# Designing a minibinder for 3-demethylubiquinone-9 3-methyltransferase

The target is 3-demethylubiquinone-9 3-methyltransferase from Bacillales, possibly a single domain of it.

Target sequence: MNGESYRAFAAVYDLLMEDIPYGRYAEWVREIAGPPENQKLLDVGCGTGVLTERFARDGYRVTGIDLSGDMLSVARERFNEAGLEGMFFEQAMQEMEGHSGYDLAVIAIDSLNYVTEVEEVAAVFKQVYSALNPGGRLLFDVHSPYKMTELFLDGPFTADLDGVSYIWHTYPGEEPLSVESEISFFIRRPDGLYVRQEEFHLQRTFTPDTYIRLLEEAGFAVRSVTADWTGDAPAENSERIFFHAVR

Starting binder: MKKEKKVFFVGELNGLDYVWIEVTLDKDDPEVKLYYIDEDGDEVEFSISYEEFMKFLKEEYGVNLEL

Predicted complex (target, then binder):
Amino acid sequence: MNGESYRAFAAVYDLLMEDIPYGRYAEWVREIAGPPENQKLLDVGCGTGVLTERFARDGYRVTGIDLSGDMLSVARERFNEAGLEGMFFEQAMQEMEGHSGYDLAVIAIDSLNYVTEVEEVAAVFKQVYSALNPGGRLLFDVHSPYKMTELFLDGPFTADLDGVSYIWHTYPGEEPLSVESEISFFIRRPDGLYVRQEEFHLQRTFTPDTYIRLLEEAGFAVRSVTADWTGDAPAENSERIFFHAVR
Amino acid sequence: MKKEKKVFFVGELNGLDYVWIEVTLDKDDPEVKLYYIDEDGDEVEFSISYEEFMKFLKEEYGVNLEL
Repeated sequence: MNGESYRAFAAVYDLLMEDIPYGRYAEWVREIAGPPENQKLLDVGCGTGVLTERFARDGYRVTGIDLSGDMLSVARERFNEAGLEGMFFEQAMQEMEGHSGYDLAVIAIDSLNYVTEVEEVAAVFKQVYSALNPGGRLLFDVHSPYKMTELFLDGPFTADLDGVSYIWHTYPGEEPLSVESEISFFIRRPDGLYVRQEEFHLQRTFTPDTYIRLLEEAGFAVRSVTADWTGDAPAENSERIFFHAVR
Repeated sequence: MKKEKKVFFVGELNGLDYVWIEVTLDKDDPEVKLYYIDEDGDEVEFSISYEEFMKFLKEEYGVNLEL
């Protein structure tokens, strides 16, 4: 693999993320924020900009941040090809100084779970609070404790997709509610041969009560905590938990 | 010690639509290079000062990077 494979990587990434319900995320944001008109939206952990593009098409003025410059190069090209305006910064979400004036901040698709220390999660909420206007909203989702302690550990997980396959082994991490993932990707080249690539990931979640406490300590008022697209409060077997907080 | 901030942009700047940038910002570099496609379909490179670009970020996007 070489540096000129960034576009090939983005195509594989998009295929792997094909099952993500981007439309549901966009609808969730629109239901809470109302019509996009003149609202500035910060997409925290924007990756290659798929959800960011949906926000821009809906009429939000978007800015994205992500730790990966490679992801952001893809996001910029996506916007250019789509005829959309956007700005993207290579920043970690717990270290995103300099941002202000947003009406909405979104941390979607368990992006926050890659922040594994409670003090760093607190820093993320404080940074987002500072970036938002008074009355601005933070929306984010995380994996539930149930998913981390039960469902993720019921692996391995596999997929056989067009041009890419993977074997995803999961192990309990060292910290409570953490999961280590070892993912072997098998990626088809134009010549018909496959390249094996391995990735390591560490994710951690916290209880809803912990997230609420950290949000309140950062100055937010928590408006809702729901699960699994139901609009209902989390249950013991909920898998994904959604938060709406207001500055 | 200098912190590097990569910025990726596509949008309107100085009356030109779909100007794009993909750079590491450096306050010691006097110029930021930008690109757009003109009426004939040709890619055109132009520059603005680092100071002018930082002003644009602050005034148009509310971003005040500390480098």

Every structure and outcome here is computed rather than measured, with each effect judged by comparing predicted interfaces.

## Trial 1

The binder's loop residue Y18 hydrogen-bonds to the backbone of target G83, while helix residue M54 has no steady target contact. What do Y18Q and M54L do together?

The variant ranks far lower, so the starting design remains the current lead. No reliable pose is predicted, leaving no contacts to show which substitution is responsible.

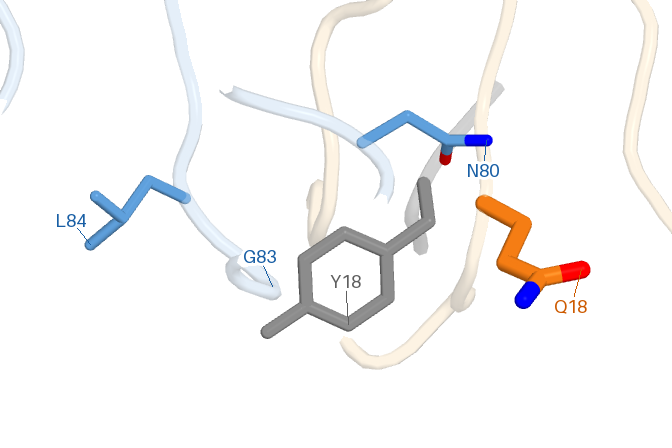
Y18Q overlaid on the earlier pose, with the old side chain gray, the new one orange, and target N80, G83 and L84 blue. Throughout, dashed lines are the polar contacts of just the one model drawn; the description keeps to bonds found in a majority of the models.

## Trial 2

Binder K5 grazes target Q91 and E95, W20 rests on target R76, and G62 bonds through its backbone to target S100. How do K5I, W20D and G62H fare?

They rank higher and are carried forward. D20 forms a salt bridge with target R76 and a hydrogen bond with N80. H62 keeps the backbone bonds and adds a hydrogen bond to target K40, while I5 makes only light contact. The new polar contacts may help, but none is tested alone.

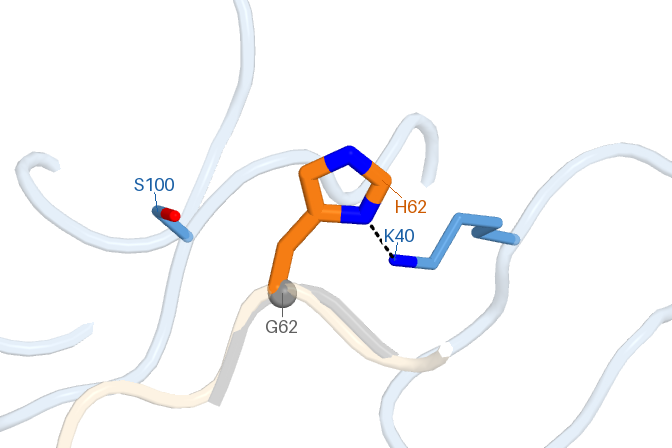
G62H beside target K40 and S100.

## Trial 3

F8, on the binder's first strand, sits among target G69, L72, S73, R76 and F88, while I21 brushes target R76. What follows from F8W and I21L?

The pair ranks lower and is dropped. W8 keeps those neighbors and also reaches target E90, and L21 stays peripheral. The contacts do not explain the loss, though tryptophan may be too bulky here.

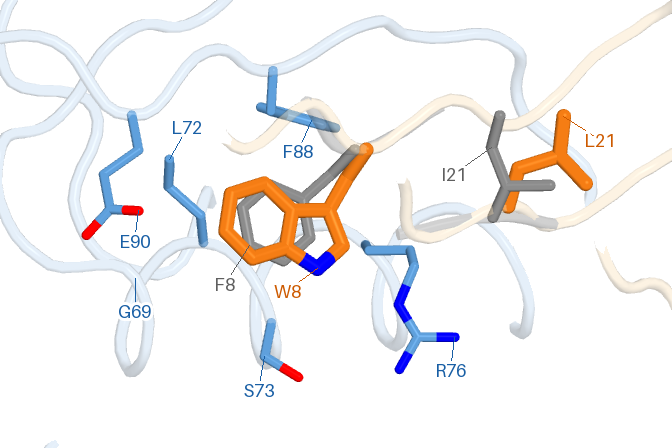
F8W and I21L with target G69, L72, S73, R76, F88 and E90.

## Trial 4

Binder F9 touches target M87, D20 pairs with target R76, and H62 and N64 bond to target K40, S100 and G98. Where do F9L, D20Y, H62Q and N64L place the design?

It ranks below the current lead. L9 still meets target M87, but both salt bridges to target R76 vanish, and the backbone pairing with target S100 moves from binder position 62 to 64. That loop rearrangement may contribute.

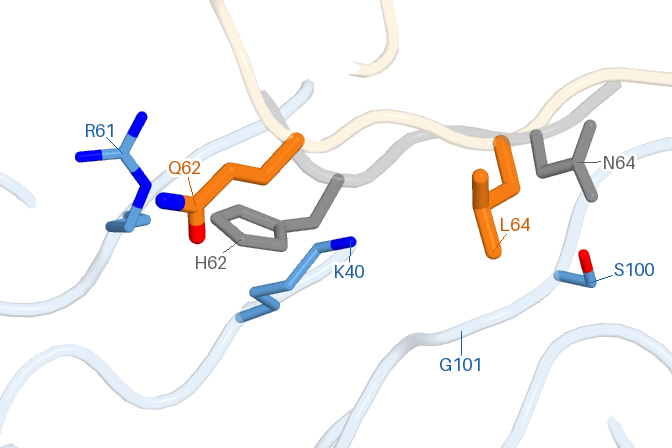
H62Q and N64L near target K40, R61 and S100, with the old binder overlaid on the new pose.

## Trial 5

Binder Y18 lies against target N80 and G83, bonding to the latter's backbone. What does Y18Q do alone?

It ranks higher and joins the current lead. Q18 only skims target N80, G83 and L84, so the contacts offer no clear reason. The result casts suspicion on M54L in trial 1, although the surrounding sequence has changed.

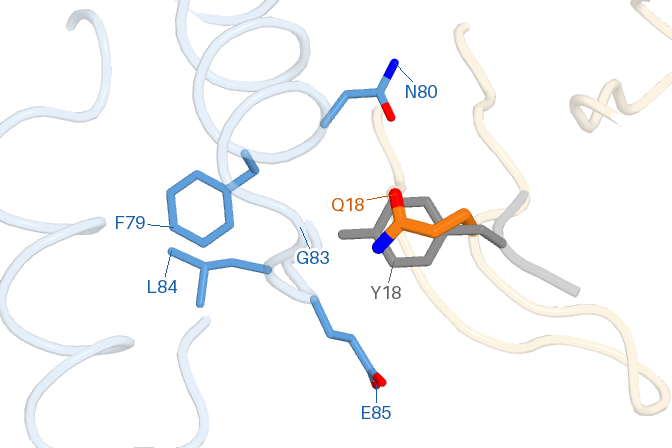
Y18Q near target N80, G83 and L84.

## Trial 6

Binder K6 lies against target E90 and pairs with its backbone, while N64 pairs with the backbone of target G98. How do K6Y and N64E compare?

This design ranks far lower and is discarded, even though those contacts survive. Removing a positive charge beside the target's acidic E90 is one plausible cost.

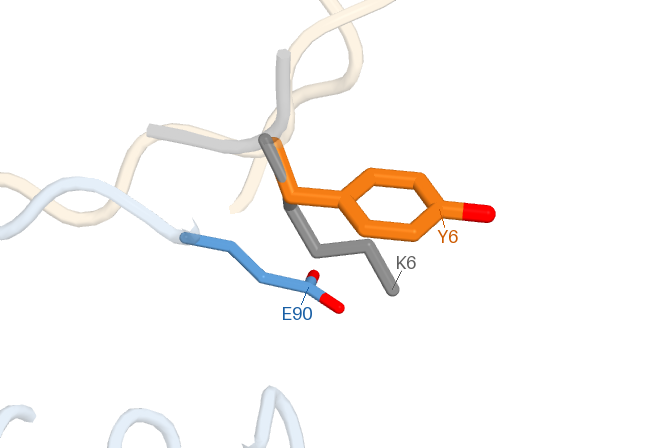
K6Y beside target E90.

## Trial 7

Binder F9 and L65 cover target M87 and F89 respectively, Q18 skims the target near G83, and E22 pairs with target R76. What happens with F9E, Q18L, E22D and L65K?

The ranking falls sharply, no dependable pose emerges, and the current lead stands. Placing charges against two hydrophobic target residues probably hurts, because burying a charge strips away its water.

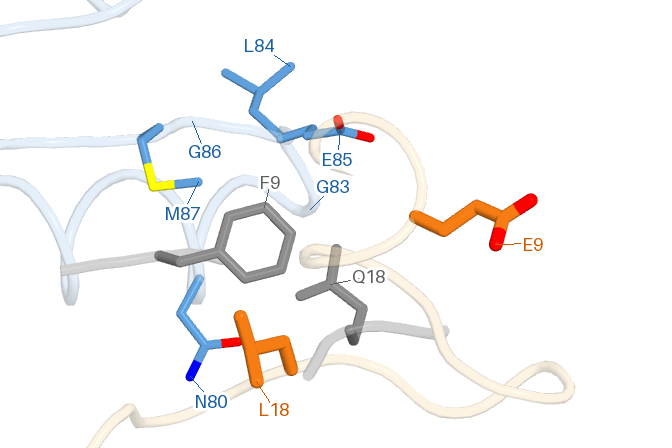
F9E and Q18L overlaid on the earlier pose, near target N80, G83, E85 and M87.

## Trial 8

On the binder's helix, Y61 touches target M87 and hydrogen-bonds to E85, while binder N64 pairs with target G98. What is the effect of Y61W and N64D?

Ranking higher, this variant becomes the current lead. W61 gives up that hydrogen bond but spreads across target R61, E85, G86 and M87, and D64 keeps the backbone pairing. Broader packing may explain the gain, though the added charge could also matter.

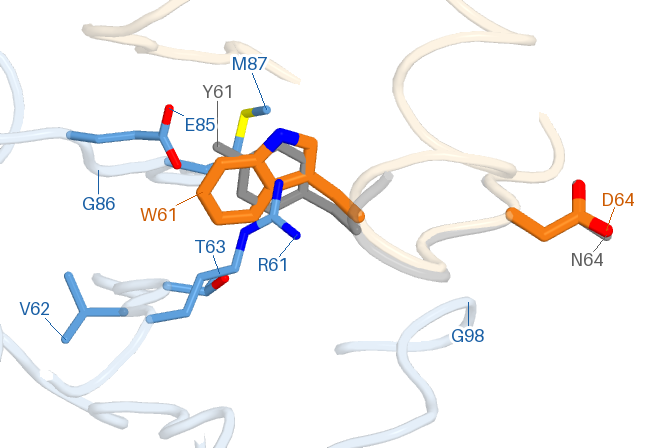
Y61W and N64D with target R61, E85, G86, M87 and G98.

## Trial 9

Binder V7 touches target F89, D20 pairs with target R76, W61 covers the patch around target M87, and H62 bonds to target K40 and S100. How does the design respond to V7F, D20Y, W61F and H62G?

It ranks lower, and none is kept. F7 adds contact with target M87, and Y20 hydrogen-bonds to target R76. However, F61 retains only target M87 and G62 loses its bonds, losses that may outweigh the additions.

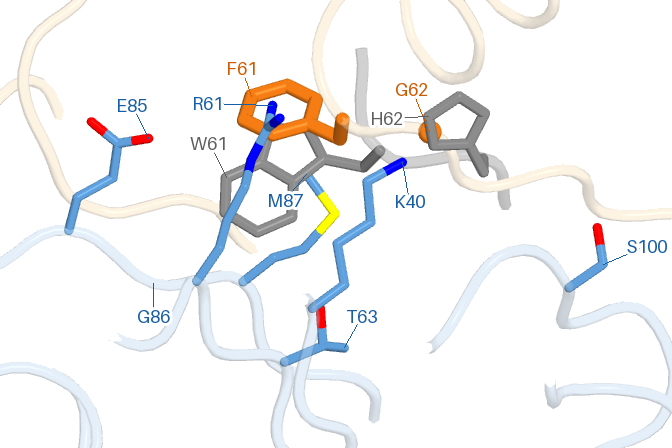
W61F and H62G with target K40, R61, M87 and S100.

## Trial 10

Binder F8 nestles between the target's helix and F88, and H62 bonds to target K40 and S100. Do F8Y and H62N change the ranking?

It stays about level, so the current lead is retained. Y8 adds hydrogen bonds to target E90 and the G69 backbone, while N62 reproduces histidine's bonds. Both seem to be workable alternatives.

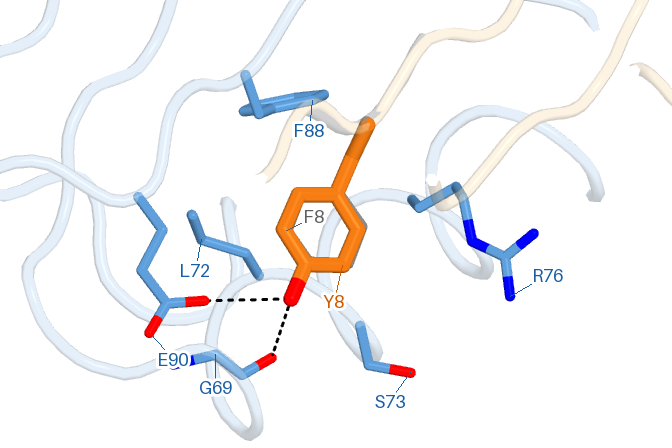
F8Y among target G69, L72, S73, R76, F88 and E90.

## Trial 11

Binder K6 and F8 pair with the backbones of target E90 and F88. What comes of K6I and F8W?

A far lower ranking rules them out. Both pairings persist and W8 reaches target E90, but binder L57 loses target F89. As in trials 3 and 6, the larger ring or the missing lysine may be to blame.

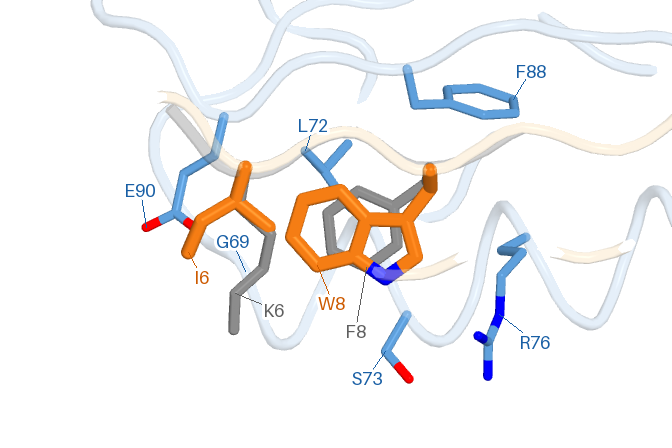
F8W and K6I with target L72, R76, F88 and E90.

## Trial 12

Binder K6 rests on target E90, and F9 on target M87. How do the aliphatic replacements K6L and F9I perform?

They rank far below the current lead and yield no trustworthy pose. Hydrophobicity alone seems insufficient on this strand, where the lysine, the aromatic ring or both may matter.

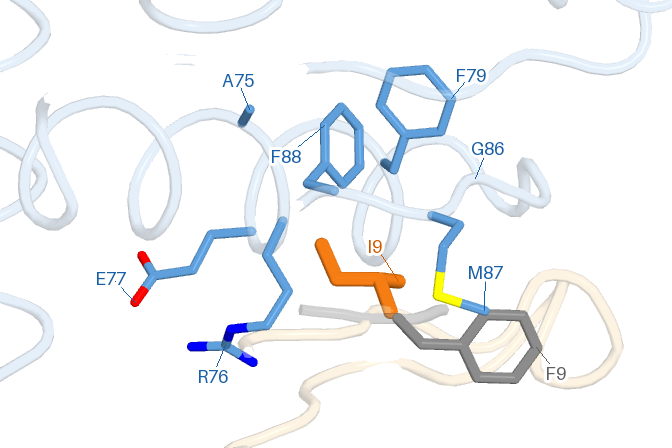
F9I overlaid on the earlier pose, near target G86, M87 and F88.

## Trial 13

Binder V10 fits against target R76, F79 and N80, while D20 and E22 form salt bridges with target R76. What do V10M, D20Q and E22W bring?

The design ranks far lower and is set aside. M10 loses target F79, both salt bridges go, and binder F8 slips from target G69 and S73. Larger side chains may unseat the binder from this helix, despite Q20 bonding to target R76 and N80.

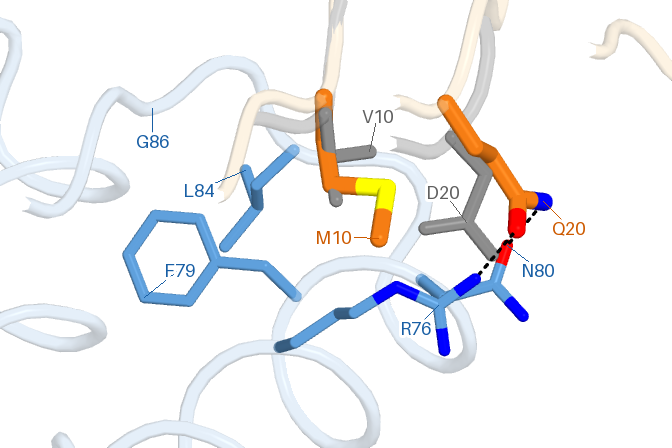
V10M and D20Q with target R76, F79 and N80.

## Trial 14

Binder F56 leans on target M87, and L65 on target F89. Where do F56I and L65K land?

Far lower, leaving the current lead in place. Both hydrophobic contacts disappear, as does the backbone pairing of binder H62 with target S100. Uncovering this nonpolar patch is a likely cost, consistent with trial 7.

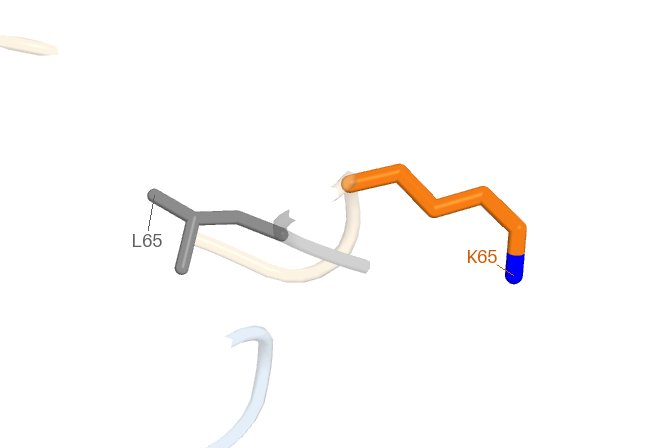
L65K with the old binder overlaid on the new pose and no target residue close enough to draw.

## Trial 15

Binder F9 contacts target M87, and D20 forms a salt bridge with target R76. What results from F9Y and D20R?

The pair ranks higher and is adopted. Y9 keeps target M87 and hydrogen-bonds to E85. R20 merely grazes target R76, which loses both salt bridges, so these appear dispensable. The new hydroxyl may supply the gain, but it is not tested separately.

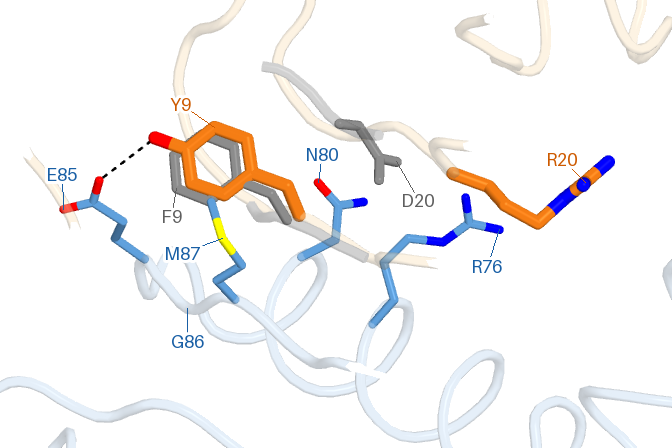
F9Y and D20R with target R76, N80, E85 and M87.

## Trial 16

Binder V10 contacts target R76, F79 and N80, and W61 covers target E85, G86 and M87. How do V10N and W61E rank?

They come in far lower and are not kept. E61 gains a salt bridge with target R61 but covers less surface, N10 loses target R76 and F79, and Y9 loses its bond to target E85. Polar groups seem poor replacements for this packing.

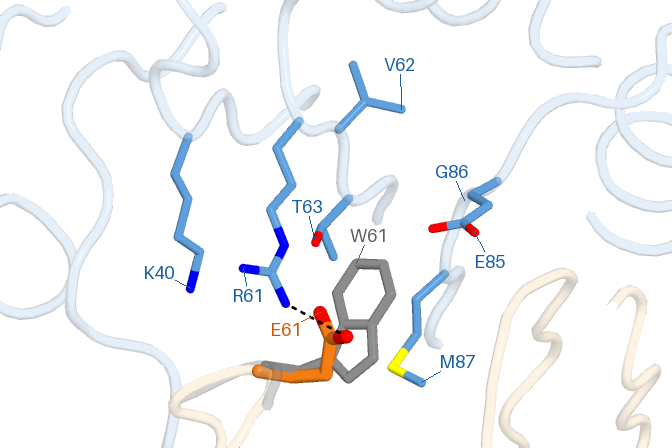
W61E with target K40, R61, E85 and M87.

## Trial 17

F56 on the binder's helix touches target M87. What does F56M do by itself?

The ranking is essentially unchanged, and the current lead keeps F56. M56 scarcely reaches target M87, while binder Q18 gains hydrogen bonds to target N80. Either the ring contributes little or those bonds compensate.

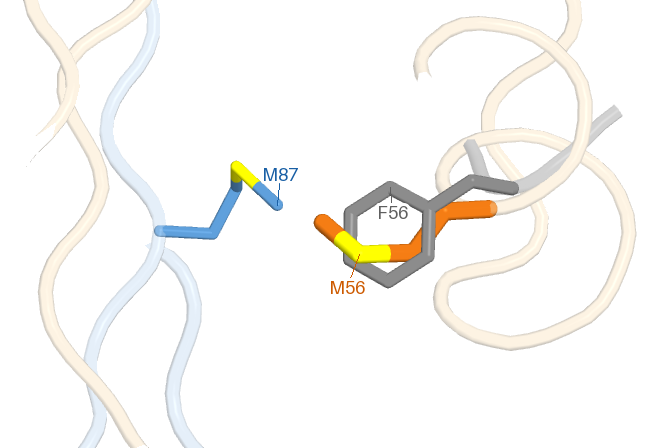
F56M beside target M87.

## Trial 18

Binder K2, I21 and I37 have no steady target contact, and Y35 on the third strand only brushes target R76. What happens with K2S, I21V, Y35F and I37T?

The variant ranks higher and becomes the current lead. The V21 backbone bonds to target R76, while S2, F35 and T37 make no lasting contact. Binder I5 now rests on target Q91, and Q18 bonds to target N80. The sheet may settle differently, though no single substitution can be credited.

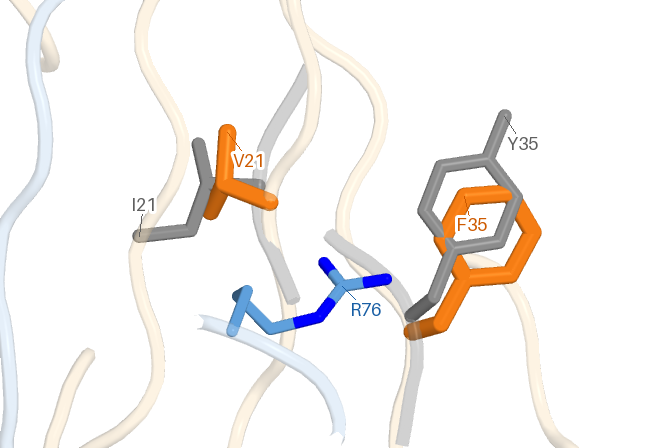
I21V and Y35F near target R76, with the old binder overlaid on the new pose.

## The final design and what the predictions favor

The design from trial 18 is the best overall, ranking far higher than the start with a confidently predicted interface. It carries K2S, K5I, F9Y, Y18Q, W20R, I21V, Y35F, I37T, Y61W, G62H and N64D.

Final binder: MSKEIKVFYVGELNGLDQVRVEVTLDKDDPEVKLFYTDEDGDEVEFSISYEEFMKFLKEEWHVDLEL

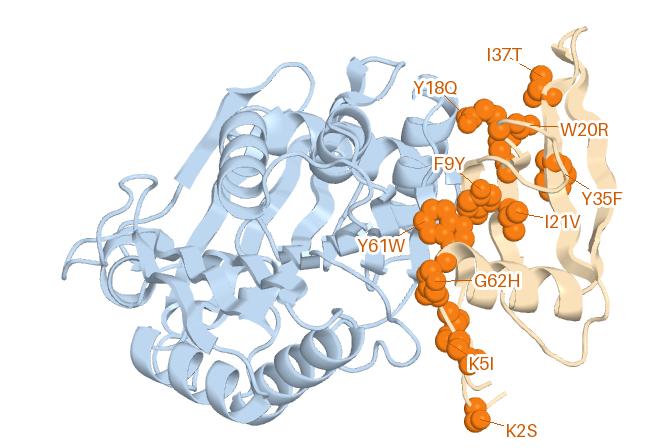
The final complex, with the target pale blue, the binder pale orange and side chains that differ from the start as orange spheres.

The predictions favor a binder strand whose positions 6, 8 and 10 pair with the backbones of target E90, F88 and G86. Side-chain preferences are less certain, since most substitutions come in groups. They point to lysine at 6, phenylalanine or tyrosine at 8 against the target helix, tyrosine at 9 to meet target M87 and E85, and a compact valine at 10 against target F79.

The favored designs also cover target M87 and F89 with hydrophobic binder residues V7, L57, W61, V63 and L65. Histidine or asparagine at binder position 62 reaches target K40, and glutamine is preferred to tyrosine at 18. Position 20 accepts either charge.

The predictions argue against tryptophan at binder position 8, nonaromatic residues at 9, longer or polar residues at 10, and the loss of K6. They also disfavor charges at 9, 61 and 65, where the binder meets the target's hydrophobic patch.